# A nanobody on the helical face of GemA

The site on GemA, a protein from Hyphomicrobiales, poses a problem of mixed chemistry. Its helices present a tryptophan, a tyrosine and several leucines alongside an aspartate, a glutamine and an arginine. A binder has to cover the greasy surface while compensating any polar group it takes away from water.

Target sequence: MTPKQIALIKVAKRQLGLTDDQYRALLLWAGGVESAKDLDAAGFERVMGYLTRLGFKSDWSKRTFGNRPGMASPKQVDLIRDLWRDYSGADDDAALGRWLERSYGVSSLRFLDAPAAQKAITGLRAMTRRKVARTA

Starting nanobody: QVKLEESGGGLVQAGGSLRLSCAASGSTSSLNFVGWFRQAPGKEREFVADIYIANNSTYYADSVKGRFTIYRDNYKNTVYLQMNSLKPEDTAVYYCNALSLERAAVYWGQGTQVTVSS

Backbone model:
Amino acid sequence: MTPKQIALIKVAKRQLGLTDDQYRALLLWAGGVESAKDLDAAGFERVMGYLTRLGFKSDWSKRTFGNRPGMASPKQVDLIRDLWRDYSGADDDAALGRWLERSYGVSSLRFLDAPAAQKAITGLRAMTRRKVARTA
Amino acid sequence: QVKLEESGGGLVQAGGSLRLSCAASGSTSSLNFVGWFRQAPGKEREFVADIYIANNSTYYADSVKGRFTIYRDNYKNTVYLQMNSLKPEDTAVYYCNALSLERAAVYWGQGTQVTVSS
């Protein structure tokens, strides 16, 4: 797990008021592990899904839209936002939404499905390479 | 302190339906989630569906979404799994399980066999 993921789980545990024993029971329930350090990426997403259903509110959940079958994953959403910031120079969801609408027919990142999200990632990397070459 | 008892398994032809029941007894007011996992011979246990007791929200594995429905009856402390359009790949032992945060515990039933013939 990354430091950001570890910090987020700790924030969620504290916000929900979970004791160590309650937290361990949740890890067994969601991930089949007794320690968060043993979670893989899929296990982290499952744990965060249950924490969200229990009432945890975070910028991560609002920003990534959580786990939604068939839609862009939290990792894909984060990566697209990072690539857009690198390309455009700003963390501007409205501008990203206009680009997504022109390119993939969706009004915002929330509506992007998993295959289209992969294409968007590839496209943004190519756009950044072309922009750098033009300004070099 | 919490006991889970599955029922409703059996043999059914592909395309058929079964309804599994998970009856909870004991200190059931503390349960947060009740769900179903399944395990085919030689495979790892896999998640099927769950229900959050506080608001009845549900979540499904992709492999069963649109075919299976989880719901509960508050008066009977029972959670049901309606399984429609069954496939041979659904053949497994189905386990009811539950999480209680108040008790910091996970509970499992003994399992019920579901066999889907081609």

The structures and binding effects described here all come from computation, and none is an experimental result. Residues are numbered sequentially along each chain, without an antibody numbering scheme. Each round mutates the parent, meaning the best design so far, and is judged against it.

## CDR1 and CDR2 at the target's Tyr50 and Arg53

Round 1 combines Asp50→Ile and Ile51→Tyr in CDR2, and is predicted to weaken binding greatly. In the parent, the binder's Asp50 forms a salt bridge with the target's Arg53 and a hydrogen bond with the target's Tyr50, while Ile51 only grazes Arg53. Isoleucine can supply neither polar interaction, which is a likely cause, although the bulkier residue at 51 may contribute. The variant cannot be placed reliably on the target.

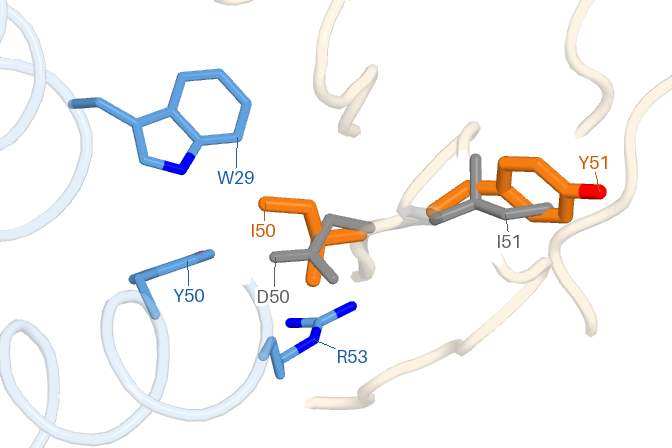
Asp50→Ile and Ile51→Tyr laid onto the parent's pose near target Trp29, Tyr50 and Arg53, with old side chains gray, new ones orange and target residues blue. Throughout, dashed lines are the polar contacts of just the one model drawn; some don't hold up in repeat predictions, and the text doesn't count them.

In round 2, Phe33→Ile in CDR1 is predicted to weaken binding. The phenyl ring spans the target's Trp29, Tyr50, Arg53 and Leu54, whereas isoleucine reaches only Trp29 and Tyr50. Other contacts rearrange: the binder's Tyr52 and Leu99 now touch the target's Tyr50, but Asp50 loses its hydrogen bond to it. I infer that the broad ring both fills this space and helps position its neighbours.

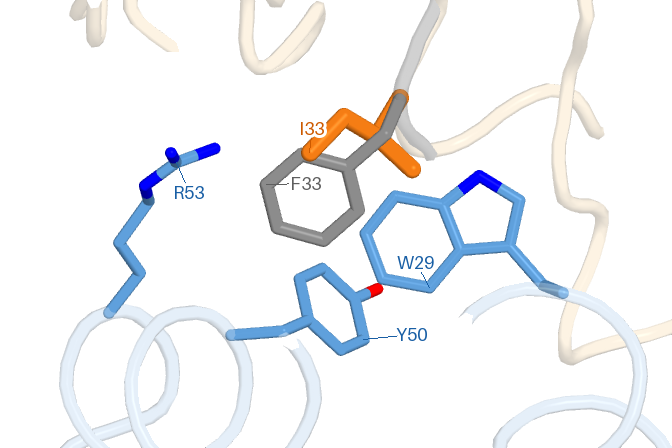
Phe33→Ile with target Trp29, Tyr50 and Arg53, the parent laid onto the new pose.

## CDR3 along the target's Gln22 and Trp29

A large loss of binding is predicted for round 3, which pairs Leu101→Pro with Val106→Pro. The parent's Leu101 lies against the target's Gln22 and Leu54 and hydrogen-bonds to Gln22 through its backbone, while Val106 rests on the target's Trp29. Proline has no amide hydrogen and restricts the backbone, so either mutation could distort the loop. No dependable pose emerges to tell us which.

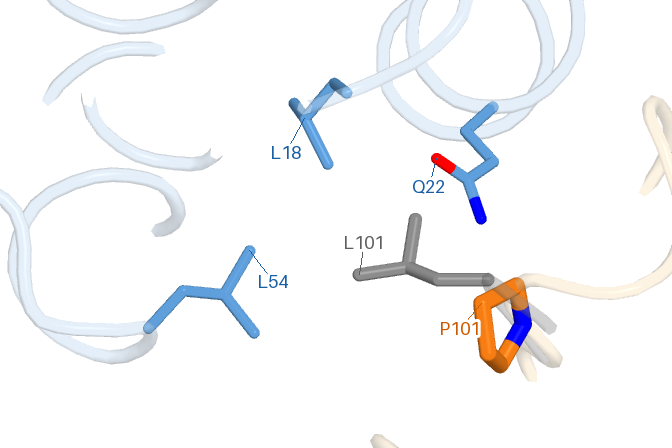
Leu101→Pro laid onto the parent's pose, with target Leu18, Gln22 and Leu54.

Round 4 makes Val106→Ile alone, which is predicted to strengthen binding. Isoleucine keeps the contact with the target's Trp29 and extends to its Leu28. The extra methylene probably buries more nonpolar surface while preserving the β-branched shape of valine. This variant becomes the parent.

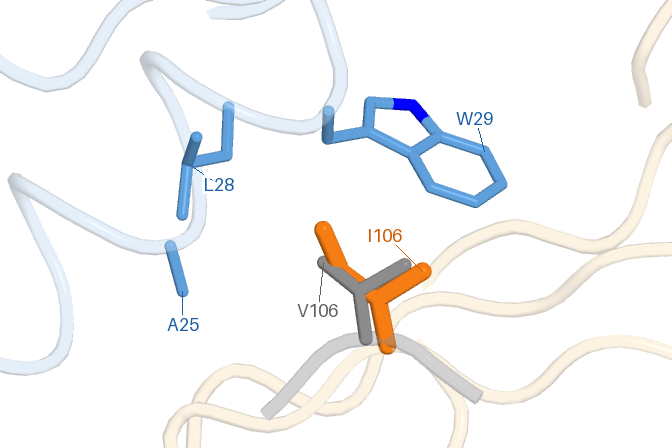
Val106→Ile beside target Ala25, Leu28 and Trp29.

## Polar and nonpolar contacts across CDR2 and CDR3

Asp50→Lys and Leu101→Pro together, in round 5, are predicted to weaken binding severely. Lysine puts a positive charge where aspartate paired with the target's Arg53, and proline again replaces the leucine at the target's Gln22 and Leu54. Either could be harmful, and without a credible model of the complex I cannot divide the blame.

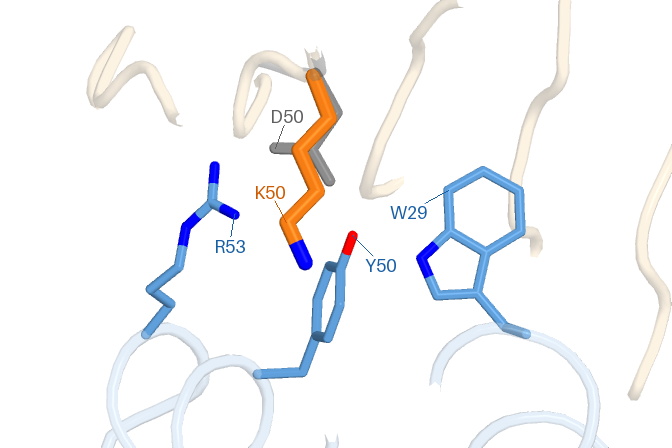
Asp50→Lys laid onto the parent's pose, with target Trp29, Tyr50 and Arg53.

Round 6 brings Tyr52→Trp and Leu101→Val, and predicted binding is much weaker. Tyr52 lies against the target's Arg53 and Leu54, but tryptophan retains only Arg53. Valine keeps the partners of Leu101, including the backbone hydrogen bond. Elsewhere, the binder's Ser57 loses a backbone-mediated hydrogen bond with Arg53, while its Glu102 gains one with the target's Gln22. A poorly seated indole or an undersized valine could be responsible, but the pair does not separate them.

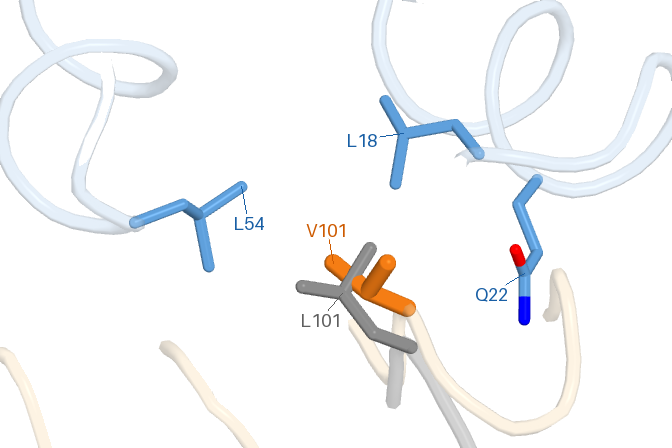
Leu101→Val with target Leu18, Gln22 and Leu54, the parent laid onto the new pose.

In round 7, the CDR3 mutation Leu99→Glu is predicted to weaken binding sharply. Leucine covers the target's Ala25 and Trp29, a nonpolar patch where a carboxylate would presumably give up its water and find no countercharge. That reasoning rests on the parent's structure, since the variant has no trustworthy pose.

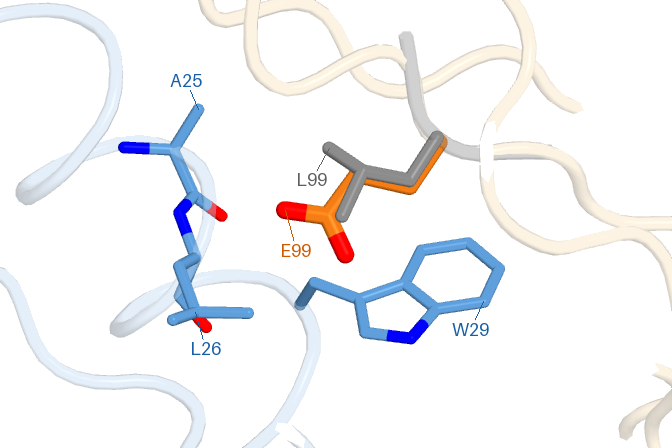
Leu99→Glu laid onto the parent's pose, with target Ala25, Leu26 and Trp29.

Round 8 tests Asp50→Tyr by itself, and the prediction is far weaker binding. The new ring touches the target's Trp29, Tyr50 and Arg53, and hydrogen-bonds to the arginine, which also gains bonds from the binder's Tyr52 and Ser57. Yet the salt bridge is gone, along with the hydrogen bond to the target's Tyr50 and the original backbone-mediated bond at Ser57. Neutral contacts apparently make a poor substitute for a compact carboxylate here.

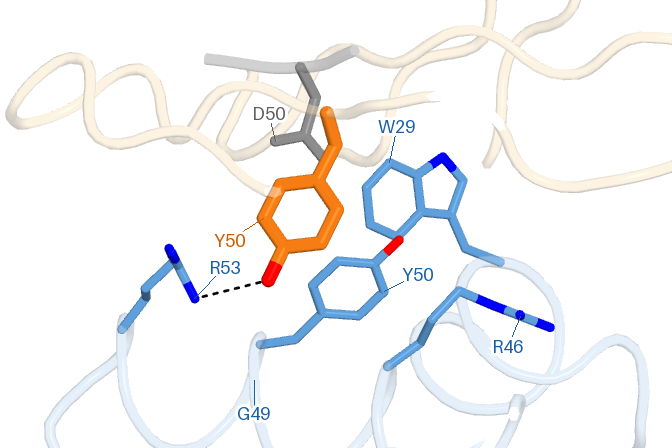
Asp50→Tyr among target Trp29, Arg46, Gly49, Tyr50 and Arg53.

## Side-chain size around the target's aromatic rings

Round 9 repeats Phe33→Ile, now with Ile106 present, and this time it is predicted to weaken binding greatly. Position 33 again loses the target's Arg53 and Leu54, and the binder's Asp50 again lets go of the target's Tyr50. New contacts from the binder's Asn32, Phe47 and Tyr52 do not appear to compensate. Seeing the same losses on both backgrounds supports the idea that the ring organises this region.

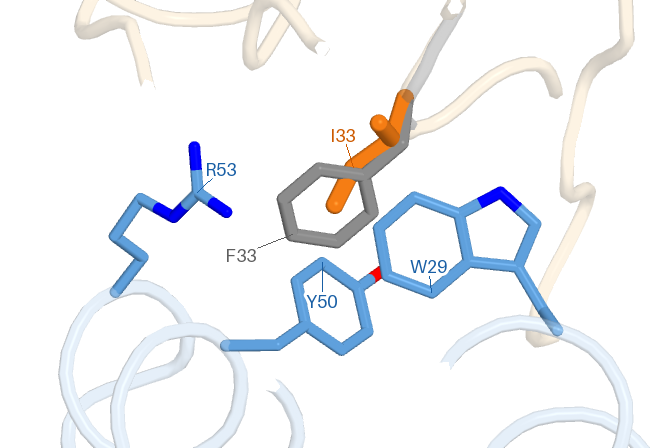
Phe33→Ile with target Trp29, Tyr50 and Arg53, the parent laid onto the new pose.

For Tyr52→Asp with Leu99→Val, in round 10, the model predicts much weaker binding. The first removes a ring from the target's Arg53 and Leu54, and the second shortens the side chain covering its Ala25 and Trp29. Valine may simply fall short of that patch, but the variant's placement is too uncertain to show it.

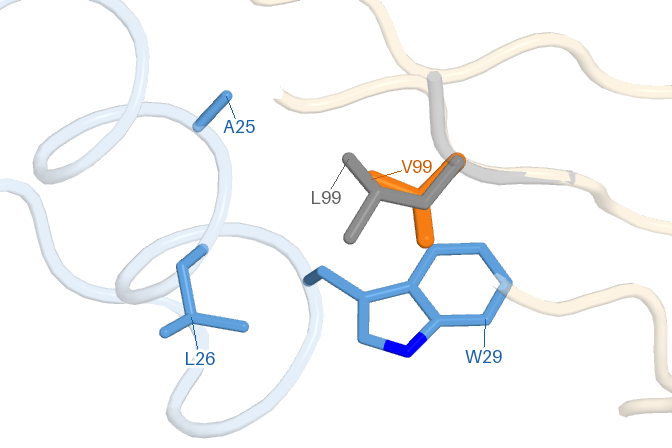
Leu99→Val laid onto the parent's pose, with target Ala25, Leu26 and Trp29.

Round 11 pairs Tyr52→Asp with Tyr59→Leu, both in CDR2, and is predicted to strengthen binding. Asp52 gives up the tyrosine's packing and only skims the target's Arg53, with no salt bridge. At 59, a tyrosine that hardly reached Arg53 becomes a leucine that sits against the target's Tyr50. That nonpolar contact is a plausible source of the gain, although neither mutation is tested alone. Since Asp52 is tolerated here, suspicion for round 10 shifts toward Val99. Both mutations pass into the new parent.

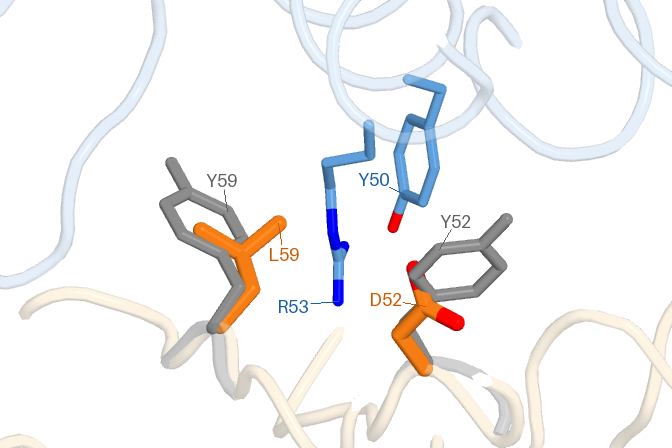
Tyr52→Asp and Tyr59→Leu with target Tyr50 and Arg53, the parent laid onto the new pose.

## The CDR3 side chains at 101 and 106

Leu101→Trp, in round 12, is predicted to weaken binding substantially. Tryptophan preserves the backbone hydrogen bond to the target's Gln22, keeps contact with Gln22 and Leu54, and adds the target's Leu26. Meanwhile, the binder's Leu99 comes away from the target's Ala25. The indole may be pushing the loop out of place, though these small changes hardly explain so large an effect.

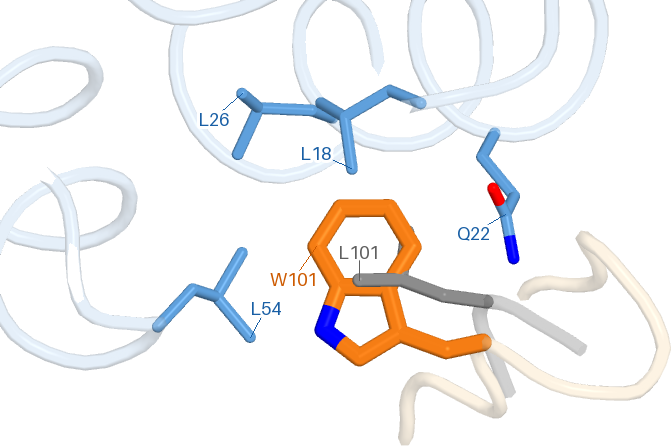
Leu101→Trp with target Leu18, Gln22, Leu26 and Leu54.

Round 13 introduces Ile106→Asn, and predicted binding drops steeply. Asparagine stays against the target's Trp29 and hydrogen-bonds to the backbone at Ala25 and Trp29, but loses Leu28. Such bonds probably do little more than replace those the amide had with water, while hydrophobic burial is sacrificed. This agrees with round 4, where reaching Leu28 accompanied a gain.

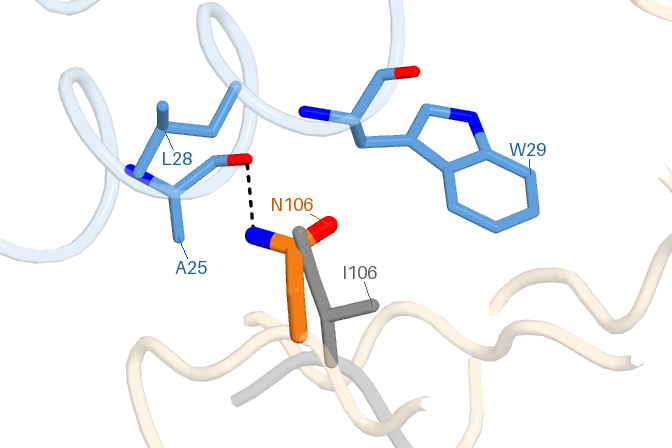
Ile106→Asn beside target Ala25, Leu28 and Trp29.

In round 14, Leu101→His is predicted to weaken binding greatly. A flat, polar imidazole replaces the aliphatic group that met the target's Gln22 and Leu54, and no reliable pose is found. Taken with the tryptophan result, this suggests that the position favors leucine's particular size and shape as well as its nonpolar character.

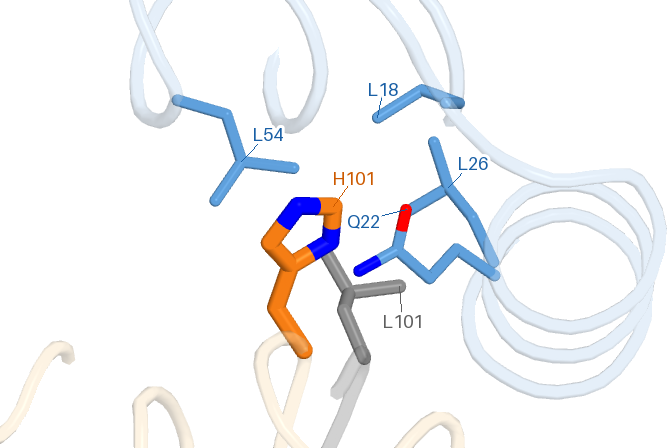
Leu101→His laid onto the parent's pose, with target Leu18, Gln22, Leu26 and Leu54.

## Positions in and beside the contact surface

Round 15 combines Leu59→Met with Ala98→Glu in CDR3, for a large predicted loss of binding. Methionine keeps the target's Tyr50 and adds its Arg53, and the binder's Leu99 picks up the target's Leu26. Glutamate, like the alanine before it, scarcely meets the target's Trp29. The contacts do not account for the result, though methionine's flexibility or a charge at the base of CDR3 might matter.

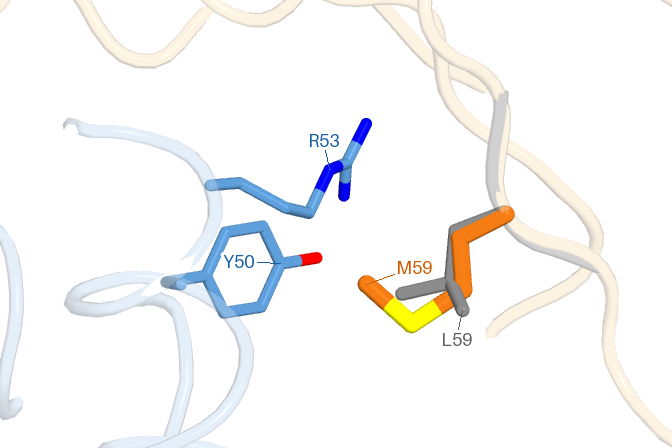
Leu59→Met with target Tyr50 and Arg53, the parent laid onto the new pose.

Ile51→Asp and Ala98→Trp, in round 16, are also predicted to weaken binding heavily. Before and after, position 51 only brushes the target's Arg53 and position 98 its Trp29, so the interface offers no explanation. Both side chains may face into the nanobody, where a buried charge or a large ring could disturb the support for the loops.

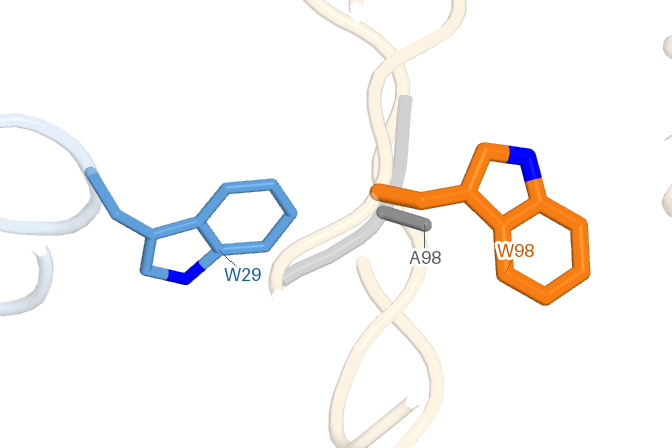
Ala98→Trp near target Trp29.

Round 17 makes Phe33→Tyr and the reversion Ile106→Val, and binding is predicted to be far weaker. Tyrosine holds the target's Trp29, Tyr50 and Arg53 but loses Leu54. Valine stays on Trp29 and trades the target's Leu28 for Ala25. Round 4 suggests that the reversion explains some of the loss, so the cost of the added hydroxyl remains uncertain.

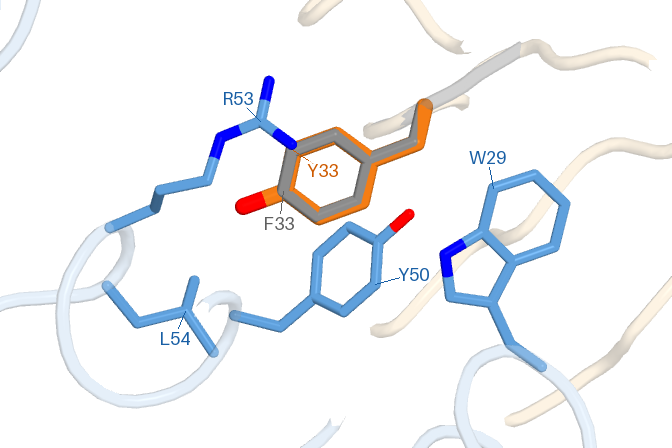
Phe33→Tyr with target Trp29, Tyr50, Arg53 and Leu54, the parent laid onto the new pose.

In round 18, Asp52→Phe leaves predicted binding essentially unchanged. Phenylalanine restores the packing against the target's Arg53 and Leu54 that aspartate lacks, to no evident benefit. Those contacts therefore seem dispensable, which points indirectly to Leu59 as the useful mutation in round 11. The parent keeps Asp52.

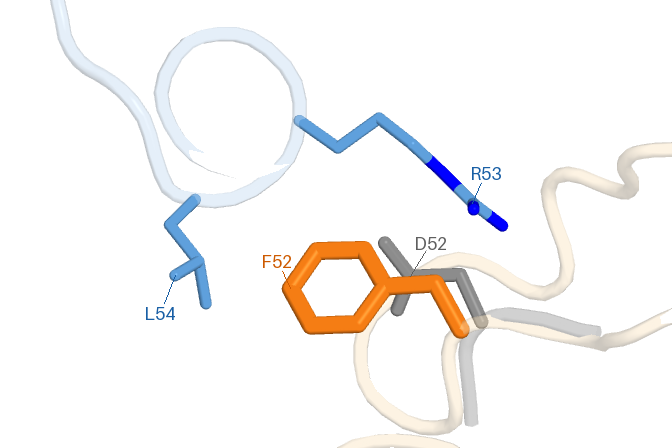
Asp52→Phe with target Arg53 and Leu54.

## What this face of GemA asks of a binder

The best design is the one from round 11, carrying Tyr52→Asp, Tyr59→Leu and Val106→Ile. Its interface is modelled with confidence, and it is predicted to bind much more strongly than the starting nanobody.

Final sequence: QVKLEESGGGLVQAGGSLRLSCAASGSTSSLNFVGWFRQAPGKEREFVADIDIANNSTLYADSVKGRFTIYRDNYKNTVYLQMNSLKPEDTAVYYCNALSLERAAIYWGQGTQVTVSS

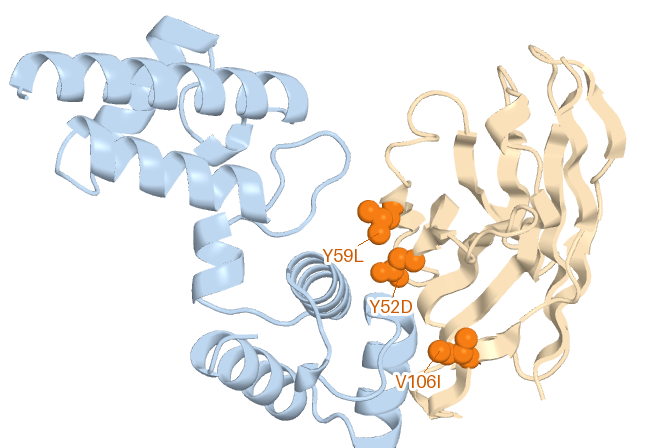
The whole final complex, with the target pale blue, the binder pale orange and side chains that differ from the start as orange spheres.

The predictions favor a nonpolar cover over the target's aromatic rings, supported by a well-placed charge. On the binder, Phe33 spans the target's Trp29, Tyr50, Arg53 and Leu54, and Asp50 provides the carboxylate for Arg53 and Tyr50. Medium-sized aliphatic side chains suit the surrounding surface: Leu59 at the target's Tyr50, Leu99 at Ala25 and Trp29, Leu101 at Gln22 and Leu54, and Ile106 at Leu28 and Trp29. The binder's Ser57 and Leu101 add backbone-mediated hydrogen bonds, while Asn97 and Ala104, never mutated, complete the contact. Position 52 accepts aspartate or phenylalanine about equally.

The predictions argue against removing the acid at 50 or the ring at 33, placing polar groups at 99 or 106, and putting tryptophan or histidine at 101. Prolines in CDR3 and bulky or charged residues at 51 and 98 also call for caution, though they appear only in paired mutations. Across this site, side-chain fit seems to matter more than simply adding contacts.